The target was a ricin B lectin domain-containing protein from Actinosynnema sp. ALI-1.44, or possibly one domain of it.

Target sequence: MADDREVVENGVRGLCLDNSNEKVGDTKQIRVQVWGCHGNDNQRWDLDRDTGEIKQGDLCLDGFSKREGGDVVLWPCNGKEHQKWWRDGKRFRNGANHELCLDADARADVGNGTRVQLYWCRGDDHANQLWFVHDLD

The binder was a 116-residue nanobody, numbered here sequentially along its chain.

Starting sequence: EVQLVESGGGLVQAGGSLGLSCSASGLDFSKYAFGWYRQAPGKQREFVARITAEGNTNYADTVKGRFTISRDNAKNTVYLQMNSLKPEDTAVYYCSSQKAFGPIYWGQGTLVTVSS

Structure prediction before any mutation:
């Protein structure tokens, strides 16, 4: 069977959503970042179109903080709204607070290792909140 | 063909109330999330309220406590009750429907004007 997992490229082109495989501090949360696109397993995501989950295995992209500036992490899938994402144009809105979007933190130059966070949804002129996914039509 | 048809817009004085309705056809209503968005002249469309197929609701901070979204699956209709209206609420209000990453369906919009 063909691999139907997706690369999720940030609007700062050449950078992709990336499982860092690193824990956040002393927690069990896995740090999510953008990194140069290479298409390896840590940059390949299962977008569950029935649930709105964005997954790697049994881990879900998670906006647990529900607040602007809070980290987006990987955490075991639990069915909660903060682990569900809704497509709006090229943005992904968080299910627990629809005013918050998946965002590469642009307070400095966006590049390798830039953290991914929740932030207030902006317009199409904010490339750091735009995400290109080949098979989402 | 999926169709979303808004109704209930009009002119209302600040502090007043207005109820919007959105009739949906051409989809399995109970399986879709529905939302209301609004667009003021010269501005980007903004989120107002959302109700999931399970009945979970989410509101923009600017409308919390004043607006209530609800759904009636038997009538294939979504509602937005708007209370304590302000001139800043003046916009064209759009009903939307979506499964997760599926396409967003949009209504044609209904104009709400709140006079001071």

The site on the target comprised strand residues around L47–I54 and W85–D88, together with loop residues including E81 and A96–E99. All structures and binding outcomes below were computed, and none was measured. Each round made two substitutions in the template, the best design up to that point.

## Round 1: A53S and A100G

Binder A53, in CDR2, had no steady contact, while A100, in CDR3, grazed target R49, T51, G52, W86 and R87. With serine and glycine in their places, predicted binding was greatly reduced, and the starting design remained the template. The variant had no reliable pose. Glycine may have loosened CDR3, though its effect could not be separated from the serine's.

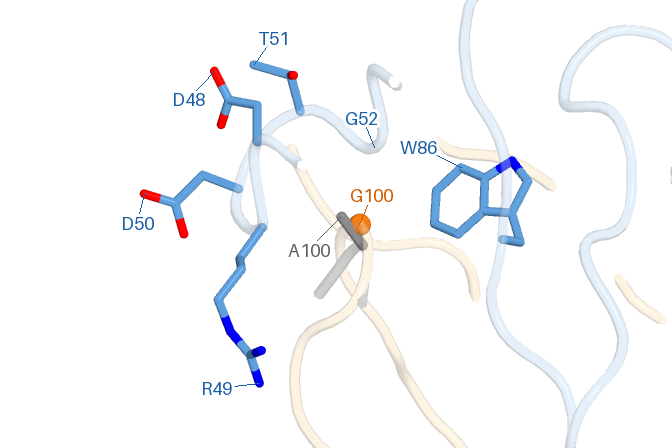
A100G beside target D48–G52 and W86, with the old side chain in gray, the new in orange and target residues in blue. In every panel, a dashed line is a polar contact in that particular model; some don't hold up in repeat predictions, and the text doesn't count them.

## Round 2: E54G and G102E

Neither binder E54 (CDR2) nor G102 (CDR3) touched the target consistently. Moving glycine into one loop and out of the other put the variant far behind in the prediction, with no dependable pose. Lost contacts could not explain this; altered loop shape might.

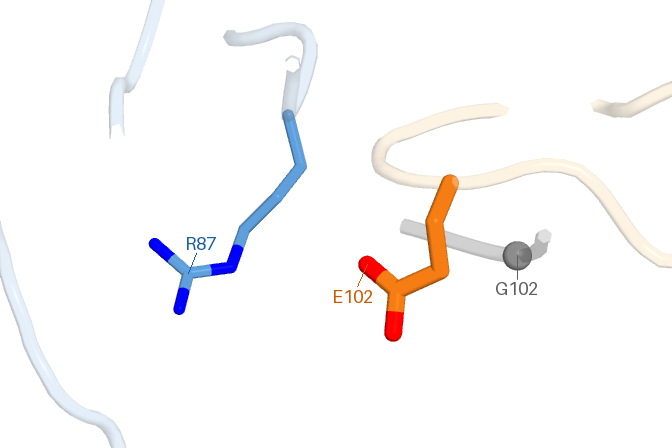
G102E near target R87.

## Round 3: N56H and I104P

Binder N56, in CDR2, hydrogen-bonded to target E81, and I104, in CDR3, rested against target D88. The variant was much less likely to bind, by the model, and could not be placed with confidence. Histidine may have missed the hydrogen bond, or proline may have distorted the end of CDR3.

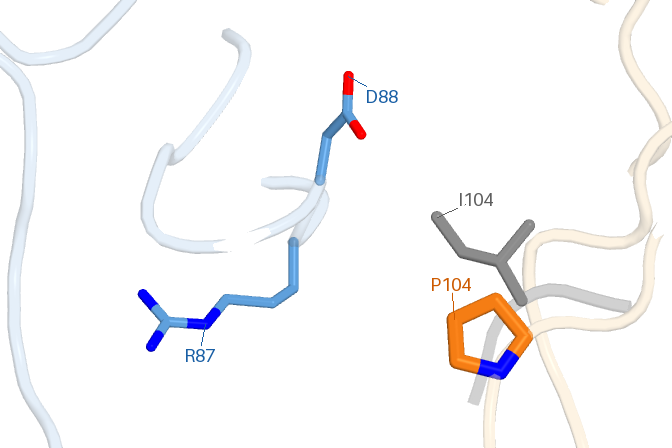
I104P near target R87 and D88, laid onto the earlier design's pose.

## Round 4: K99L and A100P

Both substitutions fell in CDR3, where binder K99 brushed target W86 and A100 made its light contacts. Predicted binding was greatly improved, and this design became the template.

L99 still only brushed W86, but P100 sat against target G52 and W86 and formed a backbone-to-backbone hydrogen bond with R87. Binder F101 lost its contact with target E53. Proline restricts the backbone and plausibly held the loop in a shape suited to this strand, although leucine may have contributed too.

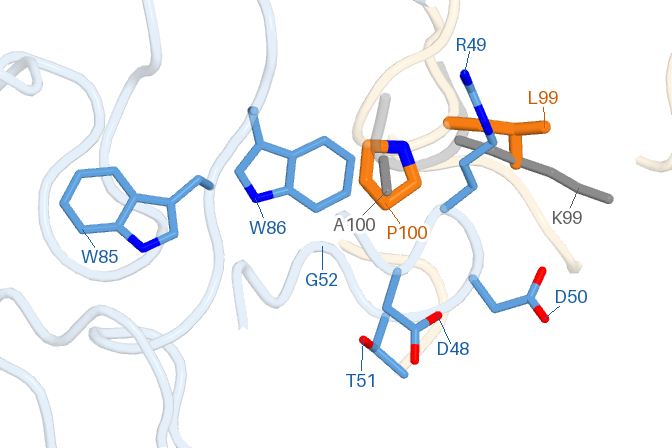
A100P and K99L with target D48–G52, W85 and W86.

## Round 5: N56D and L99F

In the new template, binder N56 both leaned on and hydrogen-bonded to target E81, while L99 skimmed W86. The pair was predicted to diminish binding sharply, and no trustworthy pose emerged. Aspartate lacks asparagine's hydrogen-bond donor and would bring a negative charge up to E81, a plausible cause, though the bulkier F99 was not ruled out.

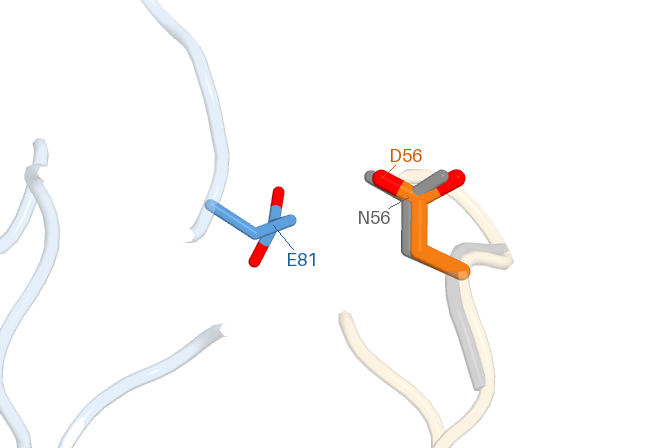
N56D beside target E81, laid onto the earlier design's pose.

## Round 6: T52S and F101S

Binder T52, in CDR2, lay at the fringe of target E81 and W86. F101 nestled among target L47, D48, R49, G52, I54, W85, F92 and L136. The double serine variant came out far behind in the prediction and lacked a credible pose. Losing the aromatic ring was the likelier cause, since serine could hardly fill that largely hydrophobic pocket.

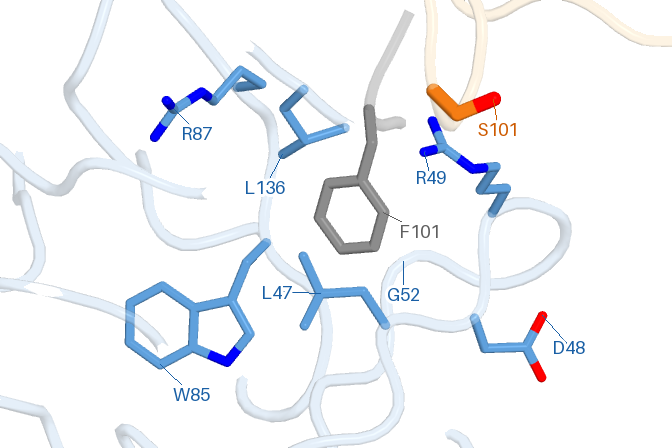
F101S among target L47, D48, R49, G52, W85, R87 and L136, laid onto the earlier design's pose.

## Round 7: N56D and P100A

These substitutions replaced the binder's hydrogen-bond partner for target E81 and the proline lying against G52 and W86. Predicted binding fell steeply, leaving the pose uncertain. Alanine at 100 had supported a pose in the starting design, so suspicion fell on N56D, shared with round 5, perhaps compounded by a more flexible loop.

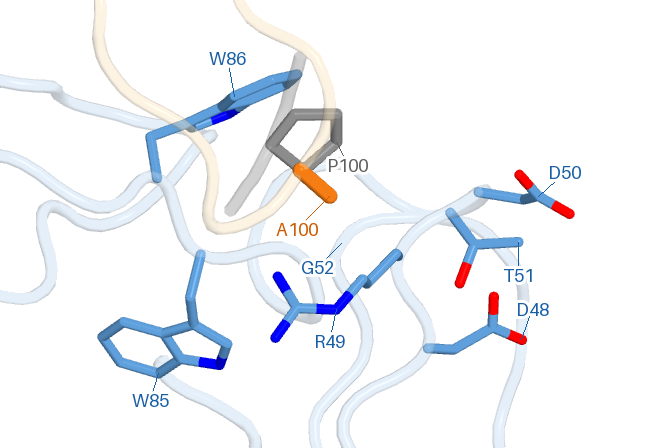
P100A with target D48–G52, W85 and W86.

## Round 8: N56Y and P100V

The same binder positions, facing target E81 and G52/W86, received tyrosine and valine. By the model, this design was far less likely to bind, and it found no convincing placement. Tyrosine may have been too long for the hydrogen bond to E81, and valine lacks proline's backbone constraint.

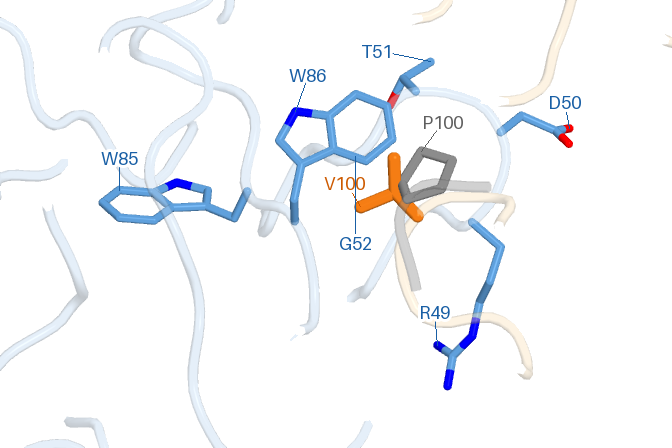
P100V with target R49–G52, W85 and W86.

## Round 9: R50K and I104L

Binder R50, in CDR2, lay against target W86 and H98 and hydrogen-bonded to the latter; I104 contacted target D88. Both substitutions were chemically conservative. Predicted binding was heavily reduced, with no reliable pose. Lysine keeps the charge but lacks arginine's flat end group, which may have suited the target's rings. Leucine's different branching could also have mattered.

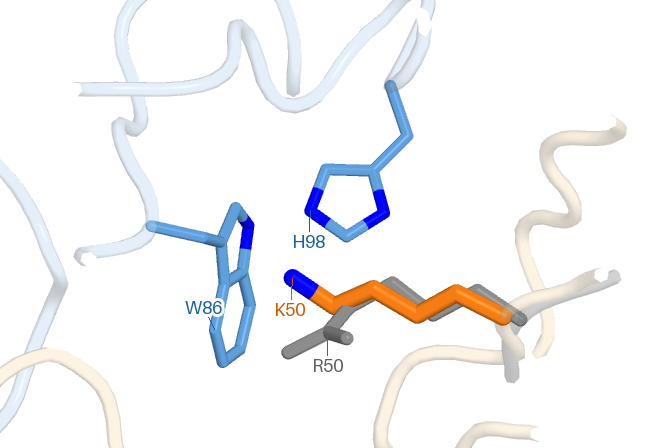
R50K beside target W86 and H98.

## Round 10: R50F and N58S

Binder R50 bridged target W86 and H98. Nearby in CDR2, N58 had, in the starting design, hydrogen-bonded to the backbone of target A96 and H98, and it lay against N97 and H98. The pair was predicted to boost binding and was carried forward as the template.

F50 kept contact with both rings without the hydrogen bond, S58 retained only the bond to the H98 backbone, and binder Q98 gained contact with target W86. Together with round 9, this suggested that a flat face mattered more than charge at 50, though neither substitution was tested alone.

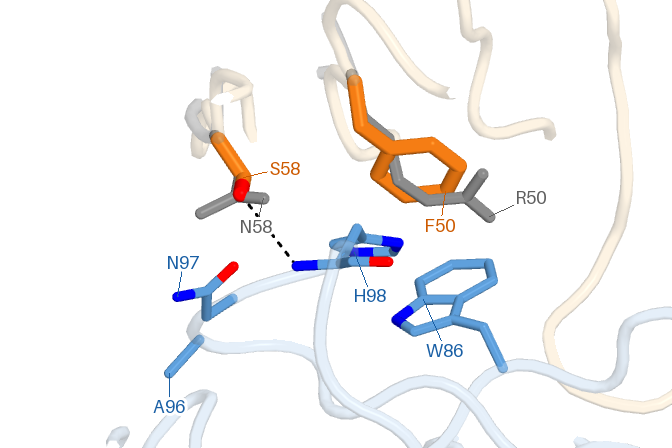
N58S and R50F with target W86, A96, N97 and H98.

## Round 11: S58N and Q98S

Binder S58 hydrogen-bonded to the backbone of target H98. Binder Q98, in CDR3, rested on target W86 and bonded to the R87 backbone. The variant came out behind in the prediction, so the template stood.

N58 kept the backbone bond and added contact with target A96 and H98, but S98 lost the R87 bond and only grazed W86. Binder N56 also stopped leaning on E81. Serine was probably too short at 98, though restoring asparagine may have cost something too.

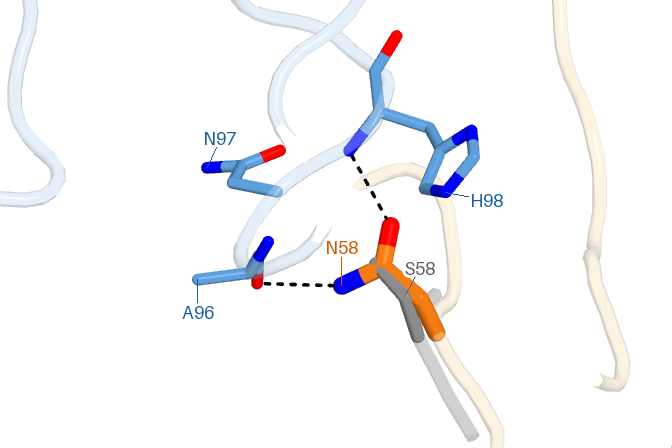
S58N with target A96, N97 and H98.

## Round 12: F50L and P100N

Binder F50 touched target W86 and H98, while P100 adjoined G52 and W86 and bonded to the R87 backbone. The model rated the variant much less likely to bind and gave it no firm pose. Leucine is hydrophobic but not flat, and asparagine would free the backbone; either could have been responsible.

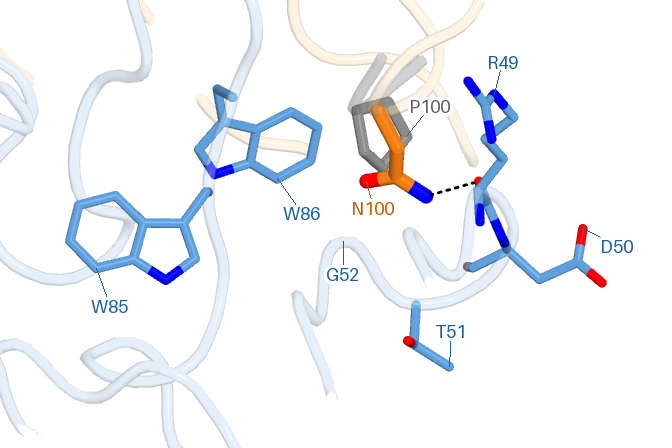
P100N with target R49–G52, W85 and W86.

## Round 13: P100L and I104V

Here the binder's CDR3 changed at the proline beside target G52 and W86 and at the isoleucine on D88. Predicted binding dropped markedly, and the pose was unresolved. The loop may have lost its shape, or the shorter valine may have fallen short of D88.

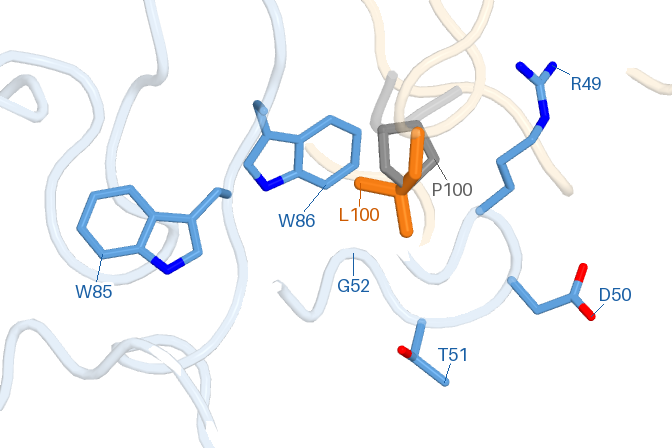
P100L with target R49–G52, W85 and W86.

## Round 14: A33H and G102F

Binder A33, in CDR1, sat against target W86, and G102 lightly touched R87. Putting rings at both small positions was predicted to diminish binding severely. No dependable pose was found. Histidine may have crowded W86, or CDR3 may have needed glycine, whose replacement also accompanied the loss in round 2.

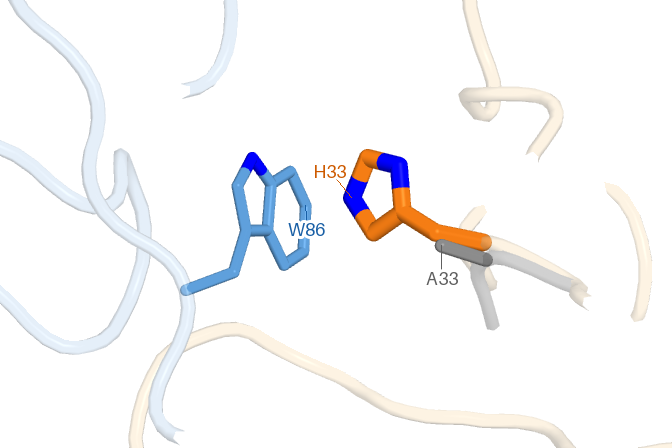
A33H beside target W86.

## Round 15: Q98W and P100F

Binder Q98 and P100 both contacted target W86 and hydrogen-bonded to the R87 backbone. With aromatic residues at both, predicted binding was reduced, and the template was kept.

W98 met target W86 and D88 but lost the R87 bond. F100 kept its backbone bond and spread over target D50, T51, G52, K84 and W86, so this position could hold a large residue. Elsewhere, binder N56 no longer leaned on E81, S58 lost its bond to H98, and A60 left E99. The added bulk may have tilted the nanobody away from those contacts.

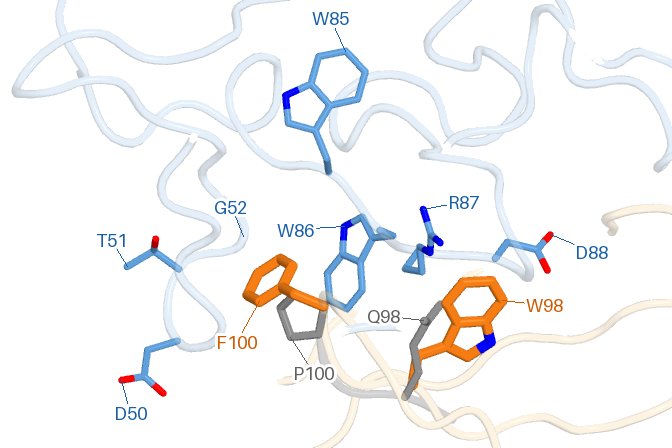
P100F and Q98W with target D50–G52 and W85–D88.

## The best design

The round 10 design was best overall, carrying R50F, N58S, K99L and A100P. It came out far ahead of the start in the prediction, with a confidently modelled interface.

Final sequence: EVQLVESGGGLVQAGGSLGLSCSASGLDFSKYAFGWYRQAPGKQREFVAFITAEGNTSYADTVKGRFTISRDNAKNTVYLQMNSLKPEDTAVYYCSSQLPFGPIYWGQGTLVTVSS

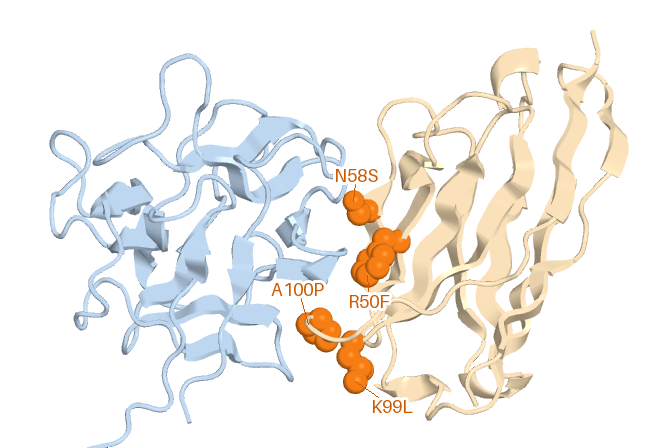
The final complex, with the target in pale blue, the binder in pale orange and side chains that differ from the start as orange spheres.

## What the predictions favored

Because substitutions came in pairs, preferences at single positions remained inferences. The predictions favored an aromatic binder F101 in the pocket lined by target L47, I54, W85 and F92. Around target W86, they favored a small A33, a flat F50 that also reached target H98, and proline at 100 alongside L99. The backbone of target R87 took hydrogen bonds from binder Q98 and the P100 backbone.

At the edges, the best design had a neutral hydrogen-bond donor, N56, for target E81, a small S58 for the H98 backbone, and I104 against D88. Framework F47, A60 and D61 met the target's H98–E99 stretch, although D61 left a like charge near E99.

The predictions argued against an acid facing E81, shortening binder 98 or 101, lysine or leucine at 50, and replacing G102. They also disfavored added bulk around W86, which in round 15 brought local contacts while others across the interface were lost.